# Designing a minibinder against SoxR

Our target was the bacterial redox-sensitive transcriptional activator SoxR, of the MerR family.

Target sequence: MPAHELTIGQVASRTGLSVSAIRYYEKEGLVFAHRNAGGQRRFPRSALRRLSFVIAAQKFGFTIARIRDVLSELPEDEAPSAKAWHAVALEFRADLDRKIAALEALRDNLEGCIGCGCLSMKNCKIYNRDDEAAREGPGPRVLRGI

Starting binder: DEEREEFIELARELLESMRRNRREGRSFSTEEKAAFLAIALAAFPVDGNDEIDDILAEMVEEGQKQ

Folding the sequences together gives this model.
């Protein structure tokens, strides 16, 4: 009977991910393993689903922290109930709506800047030229103090 | 059932498209990335099915090579 658990080498072989990347995702709480009697990591096959979501979501600019939050409501070793999955999907849709709104705002602000010909970030056409003599002081204090 | 088989077929079609793009030196389109994410999300509630898990693992392999 086929095992329902995978070694880290089997996960790496099936996904093309390096062992170090898989360990990183485990450290970040994105996938979960248990240890067998010999101290070796064993991943449920559901880890493949979690990894697929991680890789796919990163391509849309989701942070590791946000992906972890989304996945935290799903069971670690089994398929979620329809109710649990629906709740996660609704929250993920809300995340997508926020990204869409931010991109629309950026697009609209760019059109305004192009139309008026003035960008009010200190320098209209020569944005943040650090060698300008008119610079009053250092930039944001976090950059200066850090 | 029929819905699961239809889902598997959609996932396979995406995987082949991703492989074709890689063979031809093209980046994945925004539509392909969105389909990948939709399939990855939709797969979570599907009862344990090794075929789906295998397809998803292959998509990870294609996706991480971008």
């Amino acid at each position: 009977m086929p095992a329902h658990e995978l070694t880290i080498g089997q996960v790496a072989s099936r996904t093309g991910l390096s062992v170090s990347a898989i360990r990183y995702y485990e450290k970040e709480g994105l996938v979960f393993a248990h240890r067998n009697a010999g101290g070796q990591r064993r991943f449920p096959r559901s880890a493949l689903r979690r990894l697929s979501f991680v890789i796919a979501a990163q391509k849309f600019g989701f942070t590791i922290a946000r992906i972890r939050d989304v996945l935290s409501e799903l069971p670690e070793d089994e398929a979620p109930s329809a109710k649990a999955w629906h709740a996660v999907a609704l929250e993920f849709r809300a995340d997508l709506d926020r990204k869409i709104a931010a991109l629309e705002a950026l697009r609209d602000n760019l059109e305004g800047c192009i139309g008026c010909g003035c960008l009010s970030m200190k320098n209209c056409k020569i944005y943040n030229r650090d060698d300008e003599a008119a610079r009053e002081g250092p930039g944001p204090r976090v950059l200066r103090g850090i | 059932d029929e819905e699961r088989e239809e889902f598997i077929e959609l996932a396979r079609e995406l995987l082949e498209s991703m492989r074709r793009n890689r063979r031809e030196g093209r980046s994945f389109s925004t539509e392909e990335k969105a389909a990948f994410l939709a399939i990855a999300l939709a797969a979570f509630p599907v009862d344990g099915n090794d075929e789906i898990d295998d397809i998803l693992a292959e998509m990870v392999e294609e996706g991480q090579k971008q």

All structures and binding effects here were inferred by computation rather than observed.

## F44L

The first mutant, F44L, was predicted to bind less tightly than the starting design, which remained our incumbent. On binder helix 2, F44 had lain against the target's R49, R50, F53, L71, L74 and P80. Leucine lost R49 and P80, and the backbone hydrogen bonds from binder positions 43 and 44 to R49 disappeared. The smaller side chain apparently filled this site less well.

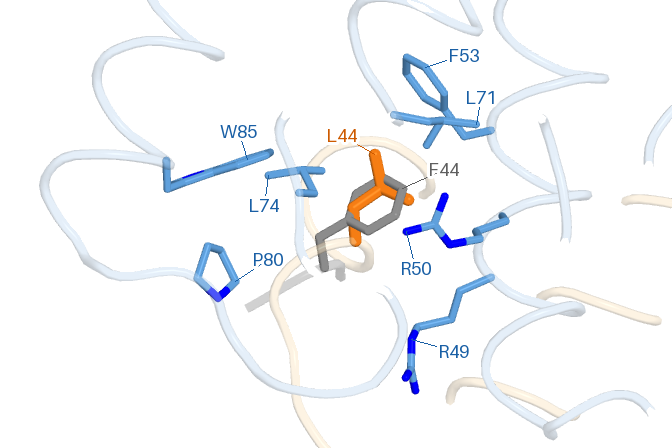
F44L beside target R49, F53, L71, L74 and P80, with the old side chain gray, the new one orange and target residues blue. These views use one predicted model apiece and draw its polar contacts as dashes; the text goes by what most predictions agree on, which may be fewer bonds.

## E61D

With E61D applied, predicted binding was enhanced, and this mutant became the incumbent. On helix 3, both glutamate and the shorter aspartate touched target T15 and made a backbone-to-backbone hydrogen bond with it. Elsewhere, binder A34 lost contact with target F60. Neither detail explained the gain.

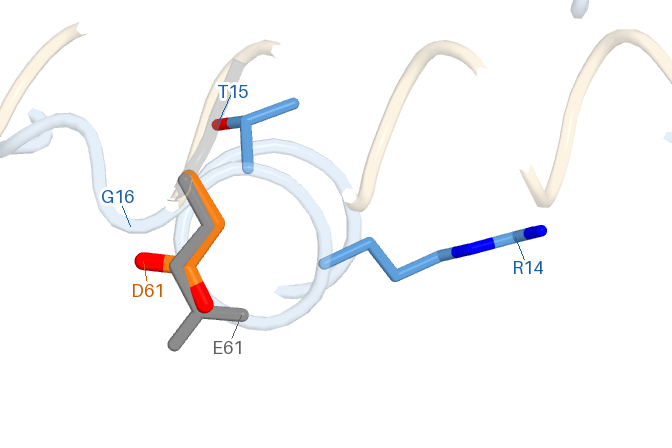
E61D beside target R14, T15 and G16.

## L37H, A43E, L56I and V60K

Following L37H, A43E, L56I and V60K, computed binding was greatly reduced, and we kept the incumbent. The mutant could not be placed reliably, so consider the old contacts. Binder L37 had nestled among target F53, A56, A57, F60 and F92, and binder V60 against target L17, L51 and I55. Polar replacements plausibly suited neither greasy patch, although no substitution was isolated.

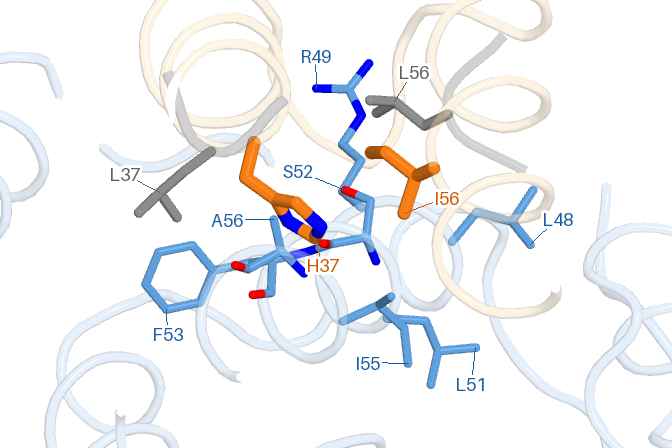
L37H and L56I, laid onto the earlier pose, near target R49, S52, F53 and A56.

## K33M, N49D, L56V and Q64A

Following K33M, N49D, L56V and Q64A, the binder was predicted to bind far more weakly, so the incumbent stayed. M33 retained target K59 and F60, V56 added target L48, and loop residue D49 found no steady partner. On helix 3, A64 lost glutamine's hydrogen bond to the backbone of target G16 and only grazed L17. That may have contributed, as may binder F44 losing its packing against target R49.

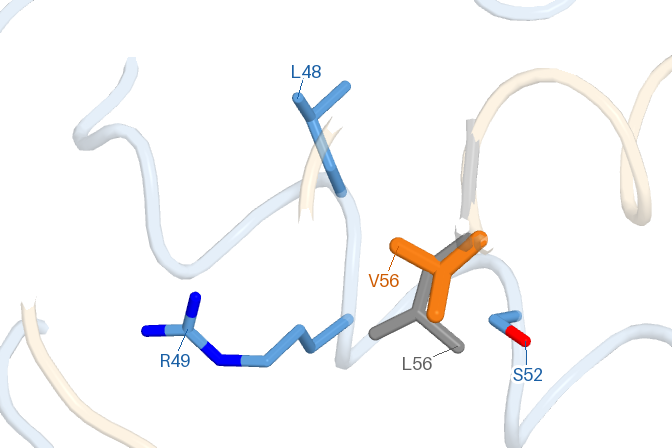
L56V beside target L48, R49 and S52.

## L41F

With L41F in place, modelled binding was far weaker than for the incumbent, which we retained. On helix 2, L41 had touched target F53 and made a backbone hydrogen bond to target W85. Perhaps the larger ring lacked room among its neighbours, but no trustworthy complex emerged to show it.

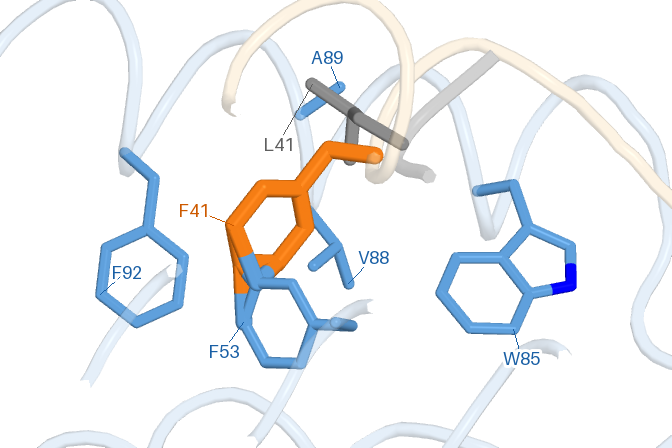
L41F beside target F53, W85, V88, A89 and F92.

## F44L on the D61 background

The F44L mutant of this incumbent was predicted to bind far less tightly and was discarded. Leucine kept target F53, L71 and L74 but gave up R49, R50 and P80. New contacts elsewhere, including binder L37 with target F62, apparently did not compensate.

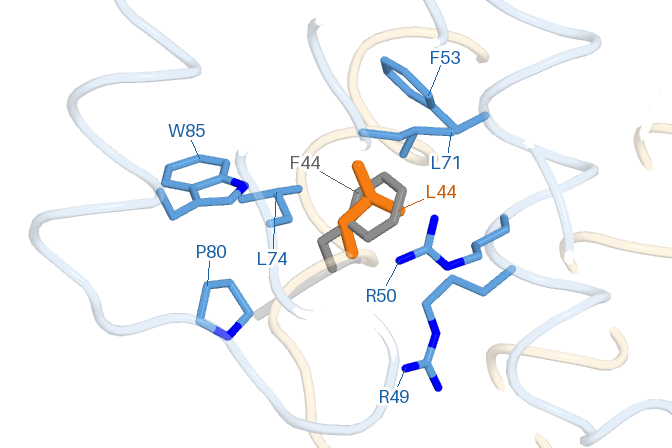
F44L among target R49, R50, F53, L71, L74 and P80.

## K33I, L37V, D50N and Q64Y

With K33I, L37V, D50N and Q64Y applied, expected binding fell sharply, and the incumbent stood. No dependable structure resulted. Valine shortened the binder's reach toward target F53, F60 and F92, while asparagine removed the charge behind D50's salt bridge to target R45. Either could have mattered, as could the other substitutions.

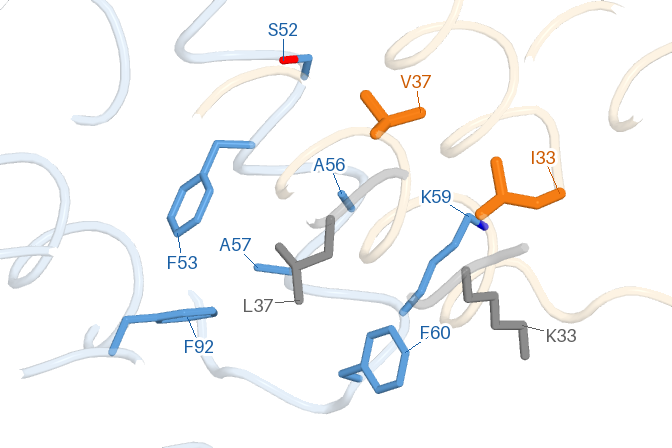
L37V and K33I, laid onto the earlier pose, near target F53, K59, F60 and F92.

## K33S, F36K, A43W and D50K

Following K33S, F36K, A43W and D50K, predicted binding was much reduced, and we set the mutant aside. Its position on the target was uncertain. F36K put a charge where a ring had covered target I55 and A56, and D50K turned a partner of target R45 into a like charge. Both were plausible liabilities, but neither was tested alone.

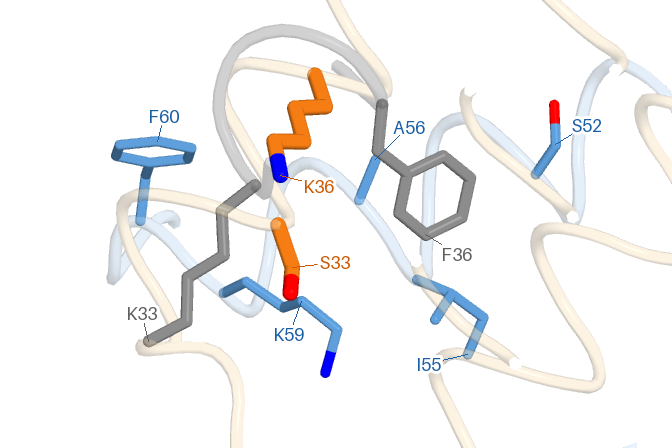
F36K and K33S, laid onto the earlier pose, near target I55, A56, K59 and F60.

## G48E

Following G48E, the binder bound far more weakly in the model, leaving the incumbent unchanged. G48, in the loop between helices 2 and 3, had only brushed target R49, and the mutant had no reliable placement. Glycine permits unusual backbone turns, which this version of the loop may have needed; the contacts offered no explanation.

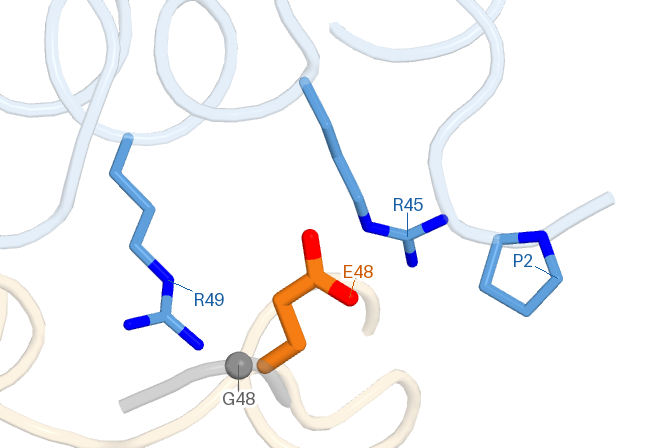
G48E near target P2, R45 and R49.

## A40S

With A40S in place, computed binding was much weaker than for the incumbent, so alanine stayed. This small helix 2 side chain had rested against target S52 and F53. Burying a hydroxyl is costly unless it finds a partner, though without a credible complex that explanation remained a guess.

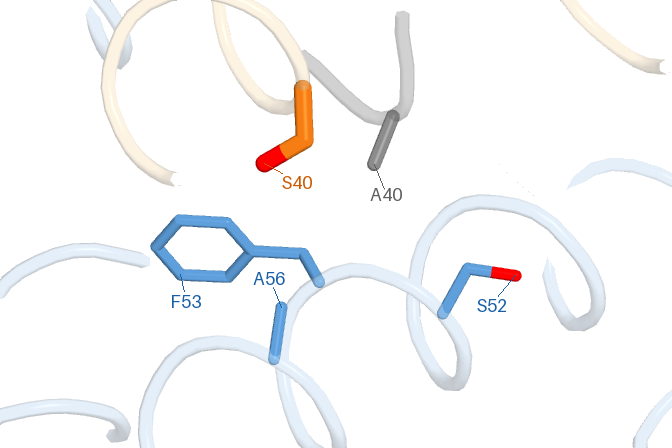
A40S beside target S52, F53 and A56.

## F36W, A40S, A57P and D61L

The mutant carrying F36W, A40S, A57P and D61L was predicted to bind less tightly than the incumbent and was dropped. Notice that serine now had a partner: binder S40 and W36 both hydrogen-bonded to target S52. P57 and L61 preserved their predecessors' contacts, but proline may have strained helix 3, where Q64 lost its hydrogen bond to target G16.

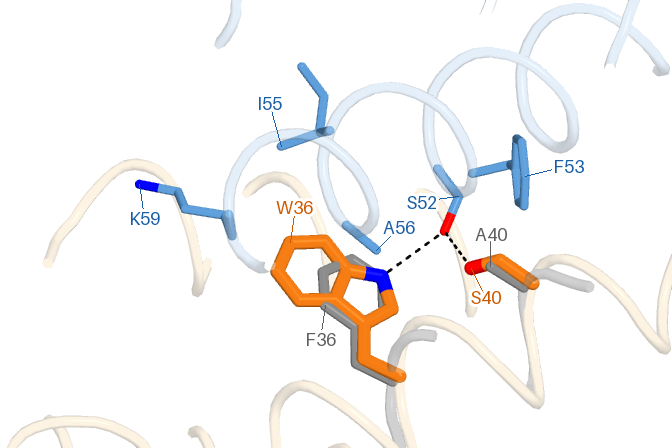
F36W and A40S beside target S52, F53, I55 and A56.

## K33D

With K33D applied, predicted binding was enhanced, giving us a new incumbent. On helix 2, lysine had sat against target K59 and F60, positive charge beside positive charge. Aspartate kept both contacts and formed a salt bridge with K59. That attraction probably drove the gain, even as other contacts shifted and binder D53 lost its bridge to target R45.

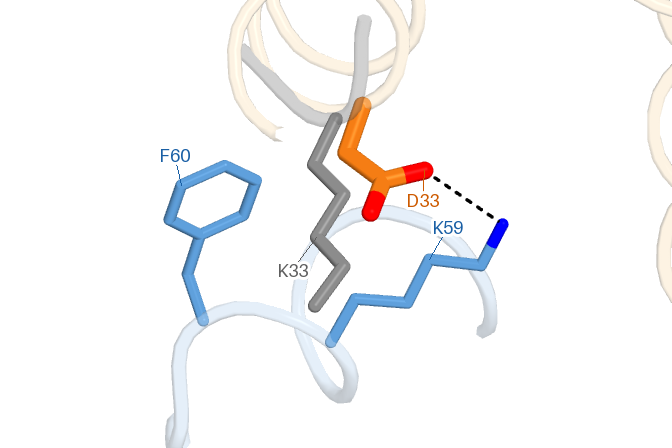
K33D beside target K59 and F60.

## G48E on the D33 background

Following G48E on this background, modelled binding was greatly reduced, and the incumbent held. The glycine had made no steady target contact, and the mutant again lacked a convincing placement. An effect on the loop's shape seemed possible.

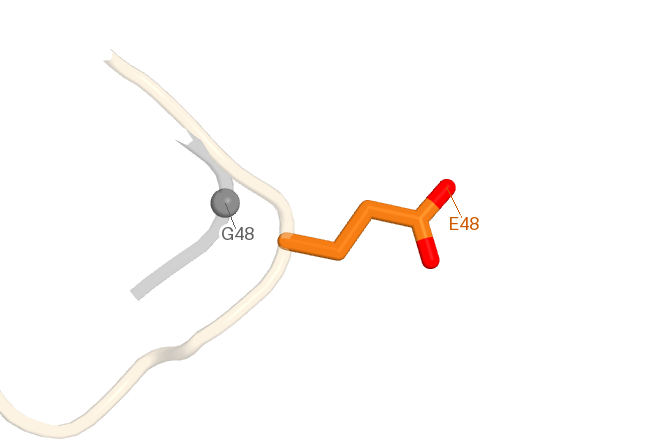
G48E, laid onto the earlier pose, with no target residue close enough to draw.

## L41F, F44L, P45S and G48E

Following L41F, F44L, P45S and G48E, the binder was predicted to bind more strongly, and all four entered the incumbent. F41 spread across target F53, W85, V88, A89 and F92, while L44 met target R49, F53, L71, L74 and W85. S45 still touched target W85, E48 merely skimmed target H4 and R49, and binder D47 gained a backbone hydrogen bond to R49.

Recall that three of these substitutions had each hurt alone. Perhaps shrinking position 44 made room for a ring one helical turn away, and replacing proline let the loop accept glutamate. No single substitution could take the credit.

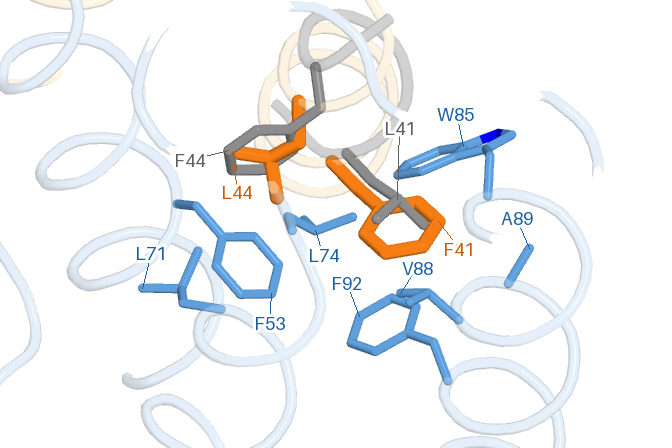
F44L and L41F among target F53, L71, L74, W85, V88, A89 and F92.

## F41Y

With F41Y in place, expected binding was far weaker than for the incumbent, so phenylalanine stayed. Tyrosine kept target F53, W85 and V88 but traded A89 and F92 for V70 and L74. Its added hydroxyl presumably suited the hydrophobic pocket poorly and displaced the ring.

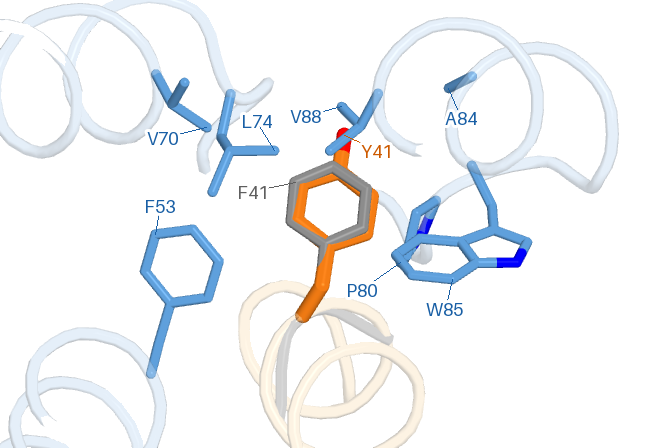
F41Y, with the old binder laid onto the new pose, near target F53, V70, L74, W85 and V88.

## F28S, E48R, L56K and D61E

The mutant combining F28S, E48R, L56K and D61E was predicted to bind far less tightly and was not kept. It had no reliable bound arrangement. Binder positions 48 and 56 had both been near target R49, so positive charges there may have been repelled. D61E also reversed an earlier gain, while loop residue F28 had only grazed target K59.

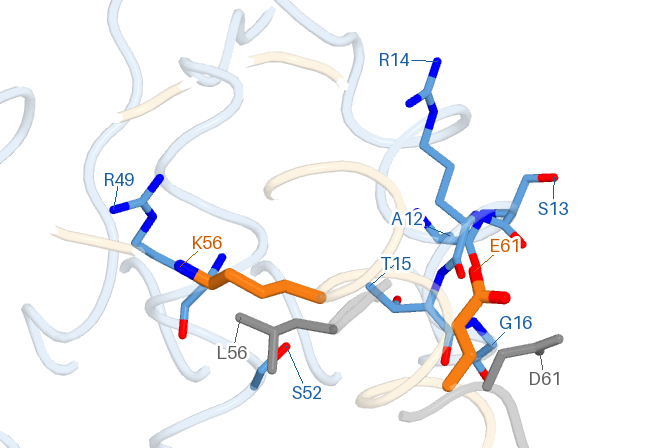
D61E and L56K, laid onto the earlier pose, near target R14, T15, R49 and S52.

## F41W, E48N, D50K and D53E

With F41W, E48N, D50K and D53E applied, computed binding dropped steeply, and the incumbent remained. The complex was too uncertain to interpret. Tryptophan may have overfilled the pocket by target F53 and W85, while the helix 3 substitutions altered D50 and D53, the salt-bridge partners of target R45 and R49 respectively.

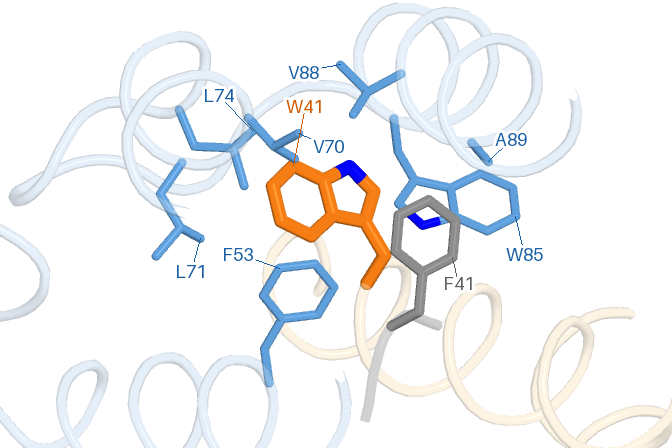
F41W beside target F53, L74, W85, V88 and A89.

## D61L

Following D61L, predicted binding was essentially unaltered, and we kept aspartate. Leucine preserved both the contact with target T15 and the backbone hydrogen bond to it, suggesting that this position did not require a charge.

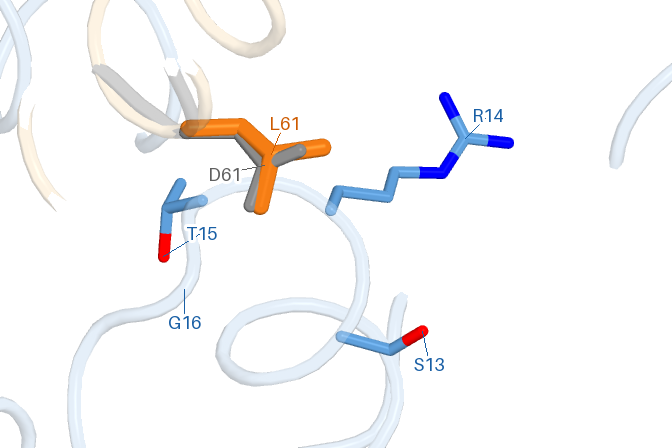
D61L beside target S13, R14, T15 and G16.

## The design with K33D, L41F, F44L, P45S, G48E and E61D

That incumbent was the overall best, with a confidently modelled interface and far better predicted binding than the starting design.

Final binder: DEEREEFIELARELLESMRRNRREGRSFSTEEDAAFLAIAFAALSVDENDEIDDILAEMVDEGQKQ

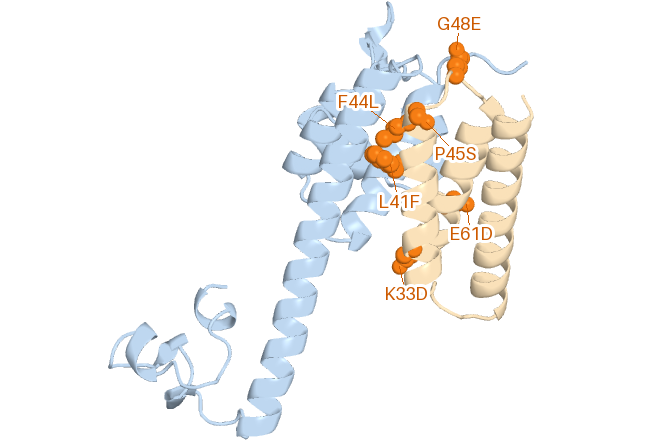
The whole final complex, with the target pale blue, the binder pale orange and side chains that differ from the start as orange spheres.

So what did SoxR want? The predictions favored a hydrophobic face on binder helix 2, with F36, L37, a small A40, F41 and L44 covering the target surface around F53, A56, F60, W85 and F92. Shapes appeared to matter jointly: phenylalanine at 41 and leucine at 44 were favored together, alongside S45 and E48, but not singly.

Around that core, the predictions favored acids facing the target's positive charges. The clearest case was binder D33 opposite target K59; binder D50, D53 and D54 also bridged to the target's R14, R45 and R49 cluster. On helix 3, L56 and V60 supplied nonpolar contacts and Q64 lay against target G16 and L17. Position 61 hydrogen-bonded through its backbone and accepted aspartate or leucine, with glutamate less favored.

The predictions disfavored an added hydroxyl at binder position 40 or 41, G48E alone, and combinations that put charge on the hydrophobic face or positive side chains beside the target's arginines.